Biochemist: What surface does the nanobody cover on this target, heat shock protein HslJ from Taibaiella?

Structural biologist: A stretch of glycine-rich β-strands and the loops beside them. The structures and binding changes here are all computed, not measured.

Biochemist: The target sequence is: MRYLLVLSLFALASCSATRQTGKSADTAAKASLKGTVWTLSRIPGTEMEKTRKPVTILLSDTSARYGGYGGCNGYGGDYVLNGDSLKLGEVLATMMACKPGSHTENNFFKALRETNMYQISGDKLLLKNGNTTLAELTRSKKD

The starting nanobody is: DVQLVESGGGLVQPGGSLRLSCAASESLDNLIAVAWYRQGPGEQRELVAVIFIIGVTTYADSVKGRFTISRDNAKNMVYLLMSNLRPEDTAVYYCNRRDKSPWGQGTQVTVSS

Predicted structure:
Amino acid sequence: MRYLLVLSLFALASCSATRQTGKSADTAAKASLKGTVWTLSRIPGTEMEKTRKPVTILLSDTSARYGGYGGCNGYGGDYVLNGDSLKLGEVLATMMACKPGSHTENNFFKALRETNMYQISGDKLLLKNGNTTLAELTRSKKD
Amino acid sequence: DVQLVESGGGLVQPGGSLRLSCAASESLDNLIAVAWYRQGPGEQRELVAVIFIIGVTTYADSVKGRFTISRDNAKNMVYLLMSNLRPEDTAVYYCNRRDKSPWGQGTQVTVSS
Repeated sequence: MRYLLVLSLFALASCSATRQTGKSADTAAKASLKGTVWTLSRIPGTEMEKTRKPVTILLSDTSARYGGYGGCNGYGGDYVLNGDSLKLGEVLATMMACKPGSHTENNFFKALRETNMYQISGDKLLLKNGNTTLAELTRSKKD
Repeated sequence: DVQLVESGGGLVQPGGSLRLSCAASESLDNLIAVAWYRQGPGEQRELVAVIFIIGVTTYADSVKGRFTISRDNAKNMVYLLMSNLRPEDTAVYYCNRRDKSPWGQGTQVTVSS
């Protein structure tokens, strides 16, 4: 009758809960397309007038909806996302009169309607049709 | 099949305040936008305010600075807080998914002394 007994009694390594300090998800990763507010920086081949508020888009991460401020009107629609393929469908907007001579909103909505792909590099989002960049956006700052 | 039901109208004096409510029959996360419209006697229905799913709001110039649209996702409610009311704000107010039939019965707001 011999027995191996006793295998207890280590000071609990205070593994300081390192496994749950994983805010890791987003710190090193590029911005996610969905759940991020993007601010319009440029529409290639056009001049952008200053707007009262930044022109923005957000793709909801809880539904297939998107929306934002187009420079004059609020807007929204449905999106379909499959890998790098992105379709923003019909852009639904309010019909408030824009300032005479402004064209950023119309150019932006045209870019949204023509989008079939996207690319993210760091904090920059490109809305594309094939290899053609239709709009450049930057991750919006949190206030 | 979403239904939007307006309530909270009434008689109020000029300069007064009133909060309208719009109860949705489904989650507001399923709606791209909810808007308040109004129609005065003999007038066409006009857009007053819109709230989009991401919280962006827009207002008609005639109400900017006096009206506030908001949403409560937990209660499936959209509100229109109207302050500094004027006689020209007298109308039947409707909430809708952006000018789309069917329309609700609306809620009457009357601004009169």

Both are numbered sequentially, with no antibody scheme. Which binds more tightly, the starting design or its CDR2 mutant p.Phe52Gly?

Structural biologist: The starting design, by prediction, so it remains the incumbent. The mutation removes an aromatic ring and loosens the backbone, but neither design settles into a reliable pose, so contacts can't explain the loss.

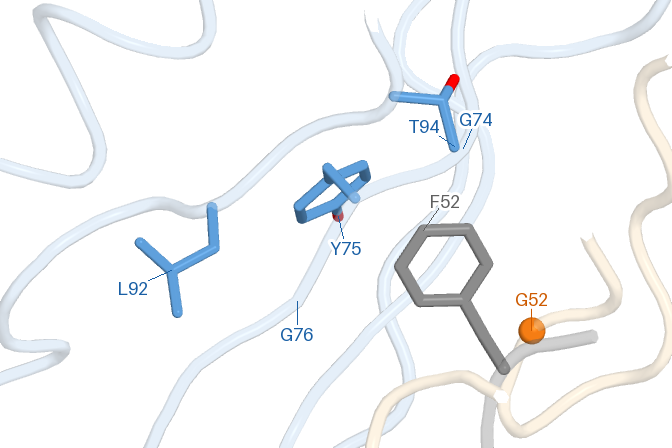
The binder's p.Phe52Gly near target Gly74, Tyr75 and Thr94, with the old side chain gray, the new one orange and target residues blue. Here and below, any dashes link polar atoms that lie close in one sampled model; the text goes by what most predictions agree on, which may be fewer bonds.

Biochemist: Does p.Asp99Phe, in CDR3, send binding up or down, or leave it flat?

Structural biologist: Up, in the model, and this mutant becomes the incumbent. A credible pose emerges, with the new ring against target Leu92, Ala93 and Thr94. That largely nonpolar loop patch probably suits a ring better than a carboxylate.

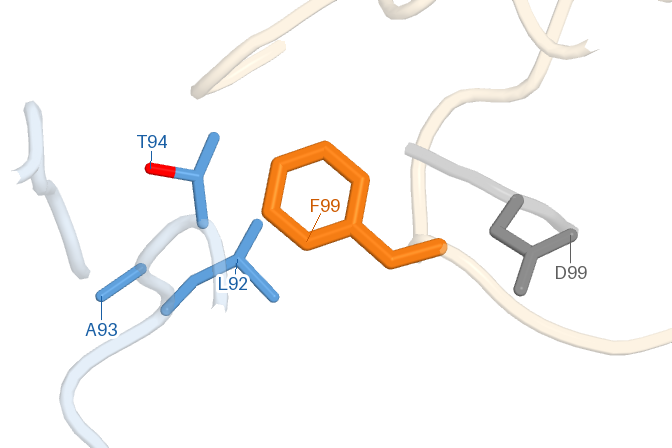
The binder's p.Asp99Phe with target Leu92, Ala93 and Thr94.

Biochemist: Is the effect of p.Ile54Thr on affinity positive, negative or null?

Structural biologist: Strongly negative, as predicted. The binder's Ile54, in CDR2, rests on target Leu58 and Gly67, and with threonine the pose becomes uncertain. A smaller, more polar side chain presumably covers that patch poorly.

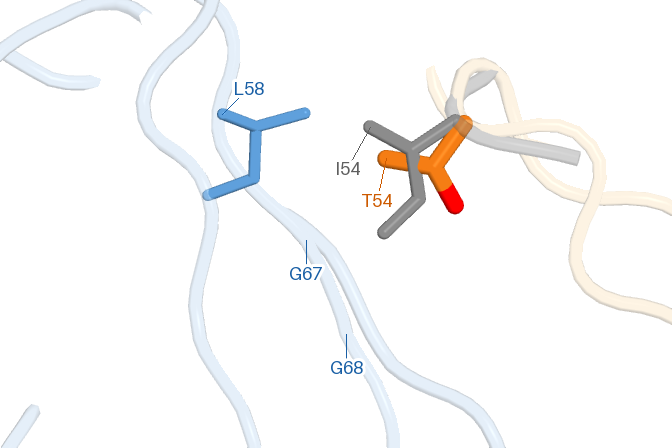
The binder's p.Ile54Thr, laid onto the earlier design's pose, with target Leu58, Gly67 and Gly68.

Biochemist: Is p.Thr58Met worth synthesizing if I want tighter binding?

Structural biologist: Likely yes: it is predicted to bind better and takes over as incumbent. The CDR2 threonine touches target Met96, whereas methionine reaches Tyr69, Asn73 and Gly74. The binder's Ile54 also picks up target Tyr66. The longer, flexible side chain seems to fill space that threonine leaves open.

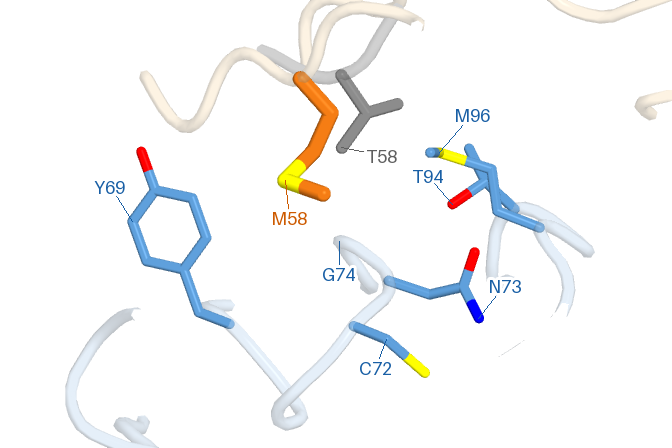
The binder's p.Thr58Met with target Tyr69, Asn73, Gly74 and Met96.

Biochemist: Compare p.Ile53Phe with the incumbent. Which holds the target more tightly?

Structural biologist: The incumbent, by a wide computed margin. At this CDR2 position isoleucine leans on target Arg65, and the ring adds Ser60 and Tyr66. But binder Leu47 leaves target Thr94 and Met96, and a backbone hydrogen bond to Arg65 passes from binder Asp29 to Asn30. The ring may shift the binder unfavorably in this setting.

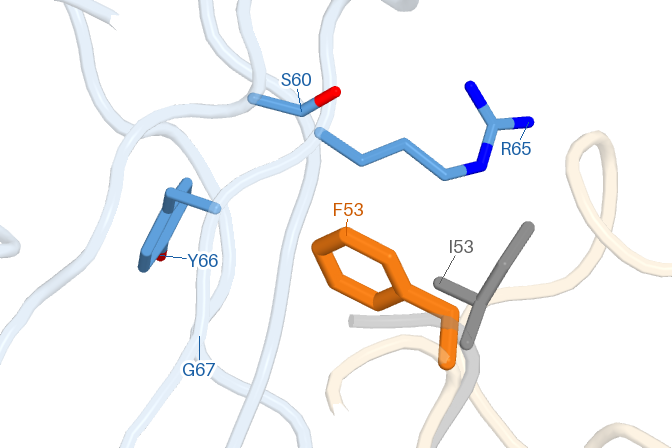
The binder's p.Ile53Phe with target Ser60, Arg65 and Tyr66.

Biochemist: Up, down or flat for p.Asn30Tyr/p.Ile53Phe/p.Ile54Met?

Structural biologist: About flat in the prediction, so the incumbent stays. In the binder, Phe53 spans target Ser60, Arg65, Tyr66 and Gly67, while position 54 moves from Tyr66 and Gly67 to Gly67 and Gly68. CDR1 position 30 goes from grazing target Arg65 to a backbone hydrogen bond with it. The companion mutations apparently offset the ring's cost, though this mutant can't say which does so.

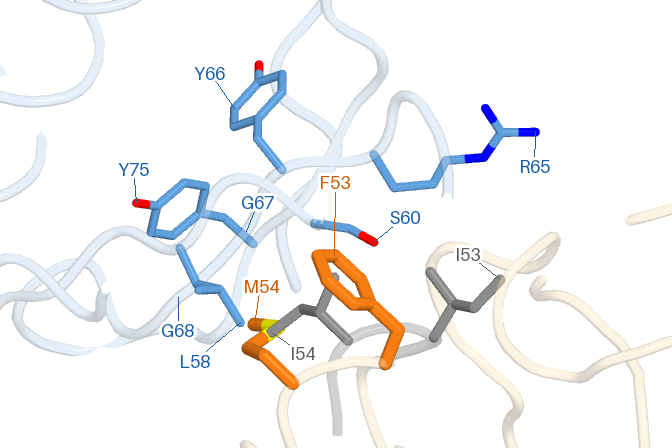
The binder's p.Ile53Phe and p.Ile54Met with target Ser60, Arg65, Tyr66, Gly67 and Gly68.

Biochemist: Is p.Val50Thr/p.Phe52Gly/p.Tyr59Leu positive, negative or null for affinity?

Structural biologist: Heavily negative in the model, with no dependable pose left. In the incumbent's CDR2, Val50 touches target Thr94, Phe52 lies across Gly74, Tyr75, Gly76 and Thr94, and Tyr59 only brushes Met96. Glycines leave a strand's face open to a flat ring, so I suspect the loss of Phe52, which also hurts the starting design. The other mutations may contribute.

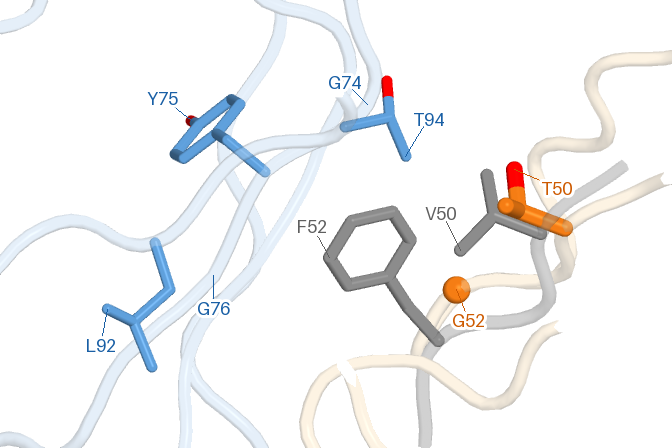
The binder's p.Val50Thr and p.Phe52Gly with target Gly74, Tyr75, Gly76 and Thr94.

Biochemist: Would p.Ile54Met alone be worth making?

Structural biologist: No, it is expected to bind worse. Methionine keeps target Gly67 but trades Tyr66 for Leu58 and Ser60, and binder Phe52 loses target Gly76. Next to the binder's Ile53, it seems to settle less favorably than isoleucine does.

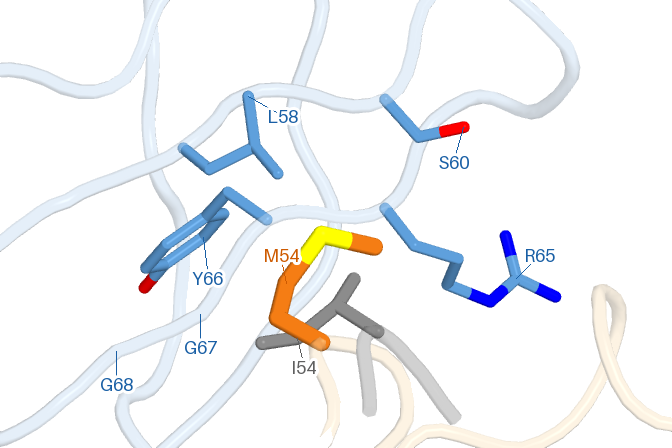
The binder's p.Ile54Met with target Leu58, Ser60, Tyr66 and Gly67.

Biochemist: Which binds more tightly, p.Ile53Phe/p.Ile54Met/p.Arg98Asn or the incumbent?

Structural biologist: The mutant, by a large predicted margin, making it the new incumbent. Binder Phe53 extends from target Arg65 to Ser60, Tyr66 and Gly67, and Met54 lies on Gly67 and Gly68 where isoleucine meets Tyr66 and Gly67. Each mutation hurts alone, so they may fit as a pair. Yet that pair is only neutral alongside the binder's Tyr30 and Arg98, so those positions seem to matter too. CDR3 position 98 only skims target Leu92 before and after, so its contacts explain nothing.

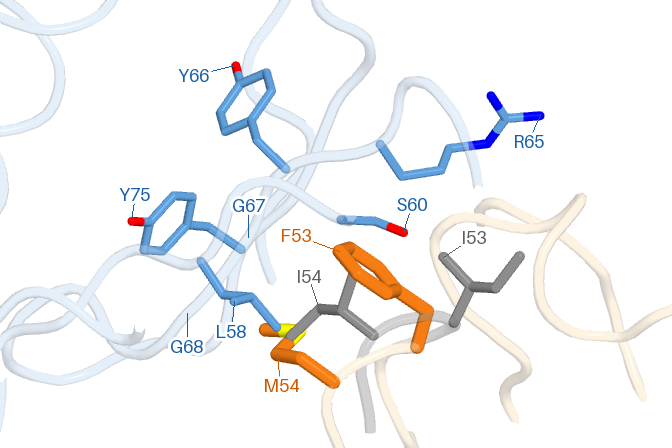
The binder's p.Ile53Phe and p.Ile54Met with target Ser60, Arg65, Tyr66, Gly67 and Gly68.

Biochemist: Up, down or flat for the reversion p.Met54Ile?

Structural biologist: Down, the model says. Isoleucine keeps target Gly67 and Gly68 and adds Leu58, but binder Phe53 loses Gly67. This isolates methionine's benefit in the present background, perhaps because an unbranched chain leaves room for the neighboring ring.

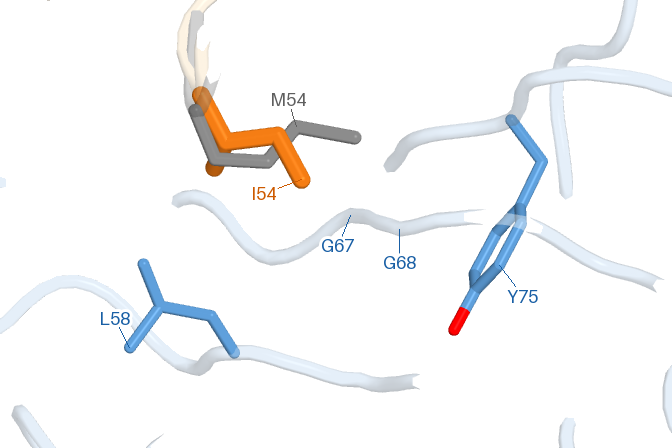
The binder's p.Met54Ile with target Leu58, Gly67 and Gly68.

Biochemist: And is p.Met54Tyr positive, negative or null?

Structural biologist: Sharply negative, by prediction. Tyrosine keeps target Gly67 and Gly68 and hydrogen-bonds to the backbone of Gly68 and Tyr75, while binder Lys100 gains a salt bridge to target Glu90. However, binder Phe53 loses target Ser60, and binder Val56 loses Gly68. The rigid ring may displace its neighbors at a cost the polar contacts don't repay.

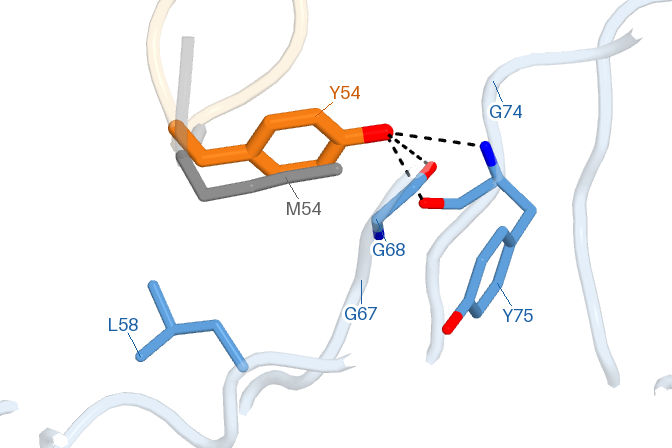
The binder's p.Met54Tyr with target Gly67, Gly68 and Tyr75.

Biochemist: For tighter binding, should I synthesize p.Phe99Lys?

Structural biologist: No, its computed binding is much weaker. The binder's Phe99 sits against target Leu92, while lysine finds no lasting partner. With aspartate also inferior here, the position appears to need a nonpolar surface rather than either charge.

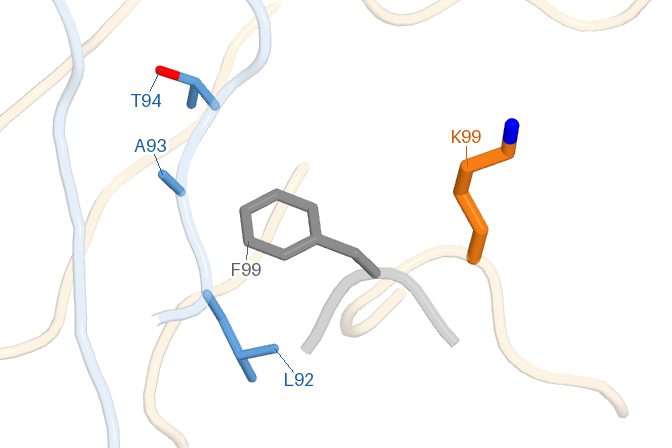
The binder's p.Phe99Lys with target Leu92, Ala93 and Thr94.

Biochemist: Between p.Asn30Val/p.Val56Asn/p.Met58Leu and the incumbent, which is tighter?

Structural biologist: The prediction favors the incumbent. Binder Val30 keeps the backbone hydrogen bond to target Arg65, and Leu58 keeps methionine's contacts with target Asn73, Thr94 and Met96. In CDR2, Val56 rests on target Gly68, but Asn56 hardly reaches it, and binder Met54 loses it too. Uncovering that glycine is a plausible cause, though no mutation is isolated.

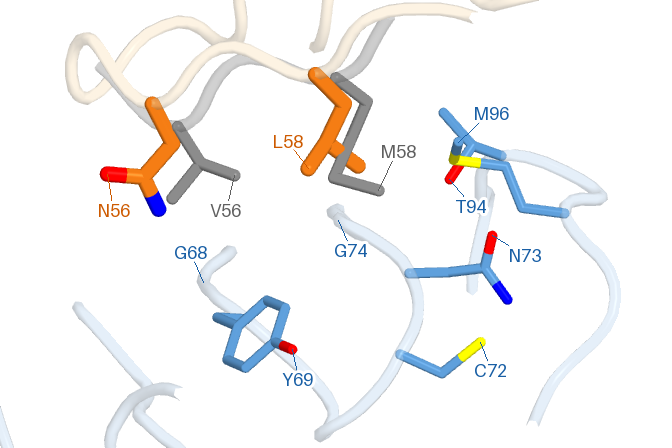
The binder's p.Val56Asn and p.Met58Leu with target Gly68, Asn73, Thr94 and Met96.

Biochemist: Does p.Asn30Asp move binding up, down or not at all?

Structural biologist: Predicted binding is essentially flat, and the incumbent stays. Both residues make the backbone hydrogen bond to target Arg65, and the added negative charge forms no salt bridge. That bond seems indifferent to the side chain.

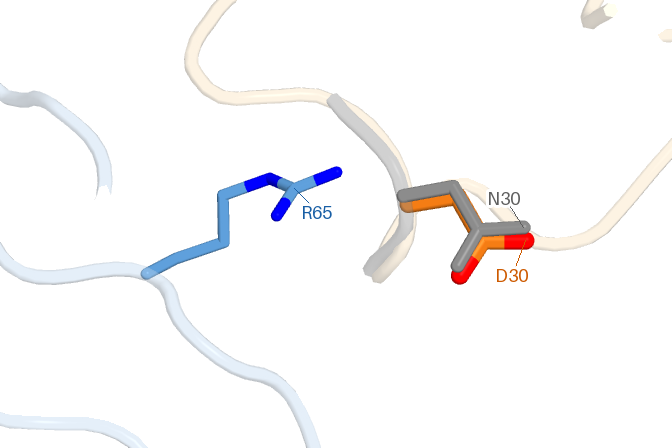
The binder's p.Asn30Asp with target Arg65.

Biochemist: Positive, negative or null for p.Asp29Glu/p.Leu31Met/p.Ile32Val, all in CDR1?

Structural biologist: Effectively null in the model, so none is kept. Binder Glu29 gives up aspartate's backbone hydrogen bond to target Ser63, position 31 still only grazes Arg65, and Val32 covers Gly76, Gly77 and Leu92 as isoleucine does. This loop seems to tolerate conservative changes, unless their effects cancel.

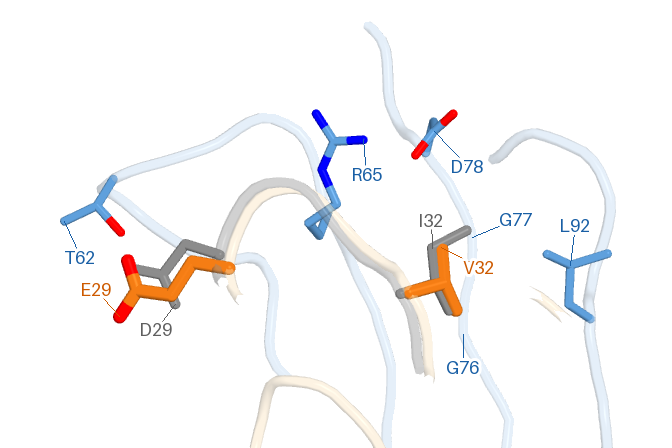
The binder's p.Asp29Glu and p.Ile32Val with target Thr62, Arg65, Gly76, Gly77 and Leu92.

Biochemist: Is p.Met54Arg worth a synthesis?

Structural biologist: No, it is predicted to bind far worse. Arginine keeps target Gly67 and Gly68 and adds Leu58, but its charge finds no partner. Stripping water from a guanidinium on that uncharged patch is probably costly.

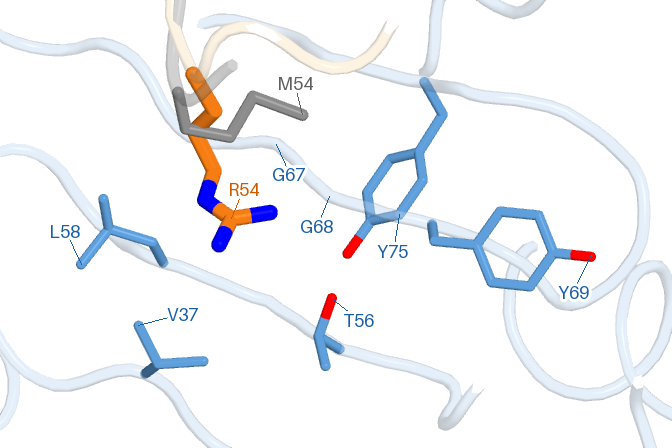
The binder's p.Met54Arg with target Leu58, Gly67 and Gly68.

Biochemist: Compare p.Phe53Asn/p.Tyr59Phe/p.Asn98Asp with the incumbent. Which binds better?

Structural biologist: The incumbent, and the modelled gap is large. Where binder Phe53 covers target Ser60, Arg65, Tyr66 and Gly67, asparagine merely brushes Arg65, and binder Met54 slides off Gly68 toward target Leu58 and Ser60. Binder positions 59 and 98 stay peripheral. Losing the ring is the likeliest cause, though the new charge could contribute.

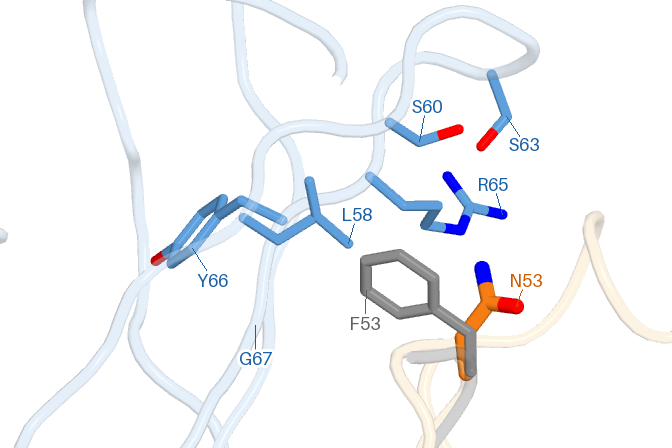
The binder's p.Phe53Asn with target Ser60, Arg65, Tyr66 and Gly67.

Biochemist: So which design is best overall?

Structural biologist: The one carrying p.Ile53Phe/p.Ile54Met/p.Thr58Met/p.Arg98Asn/p.Asp99Phe. It is predicted to bind far better than the start, with a confidently modelled interface.

Its sequence is: DVQLVESGGGLVQPGGSLRLSCAASESLDNLIAVAWYRQGPGEQRELVAVIFFMGVTMYADSVKGRFTISRDNAKNMVYLLMSNLRPEDTAVYYCNRNFKSPWGQGTQVTVSS

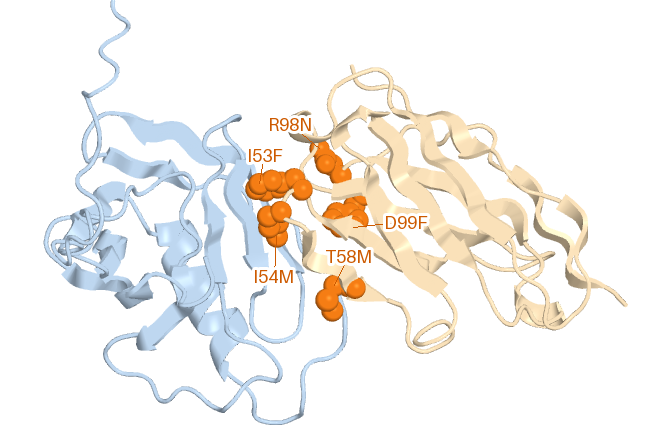
The whole final complex, with the target pale blue, the binder pale orange and side chains that differ from the start as orange spheres.

Biochemist: What does this target want from a binder?

Structural biologist: The predictions favor nonpolar cover over its glycine-rich strands, mostly from CDR2. That means the binder's Phe52 over target Gly74 and Tyr75, Phe53 along Arg65 to Gly67, and a flexible Met54 on Gly67 and Gly68, with the last two introduced together. Binder Val56 helps cover target Gly68, while Val50 and the longer Met58 meet the loop around Thr94. In CDR3, they favor a ring at 99 against target Leu92, and possibly asparagine over arginine at 98. CDR1 supplies backbone hydrogen bonds to target Ser63 and Arg65 and looks more forgiving.

They disfavor charge at binder positions 54 and 99, threonine or tyrosine at 54, and probably any loss of the rings at 52 and 53. They also warn against judging by added contacts alone, since a side chain that touches more of the target can unseat its neighbors.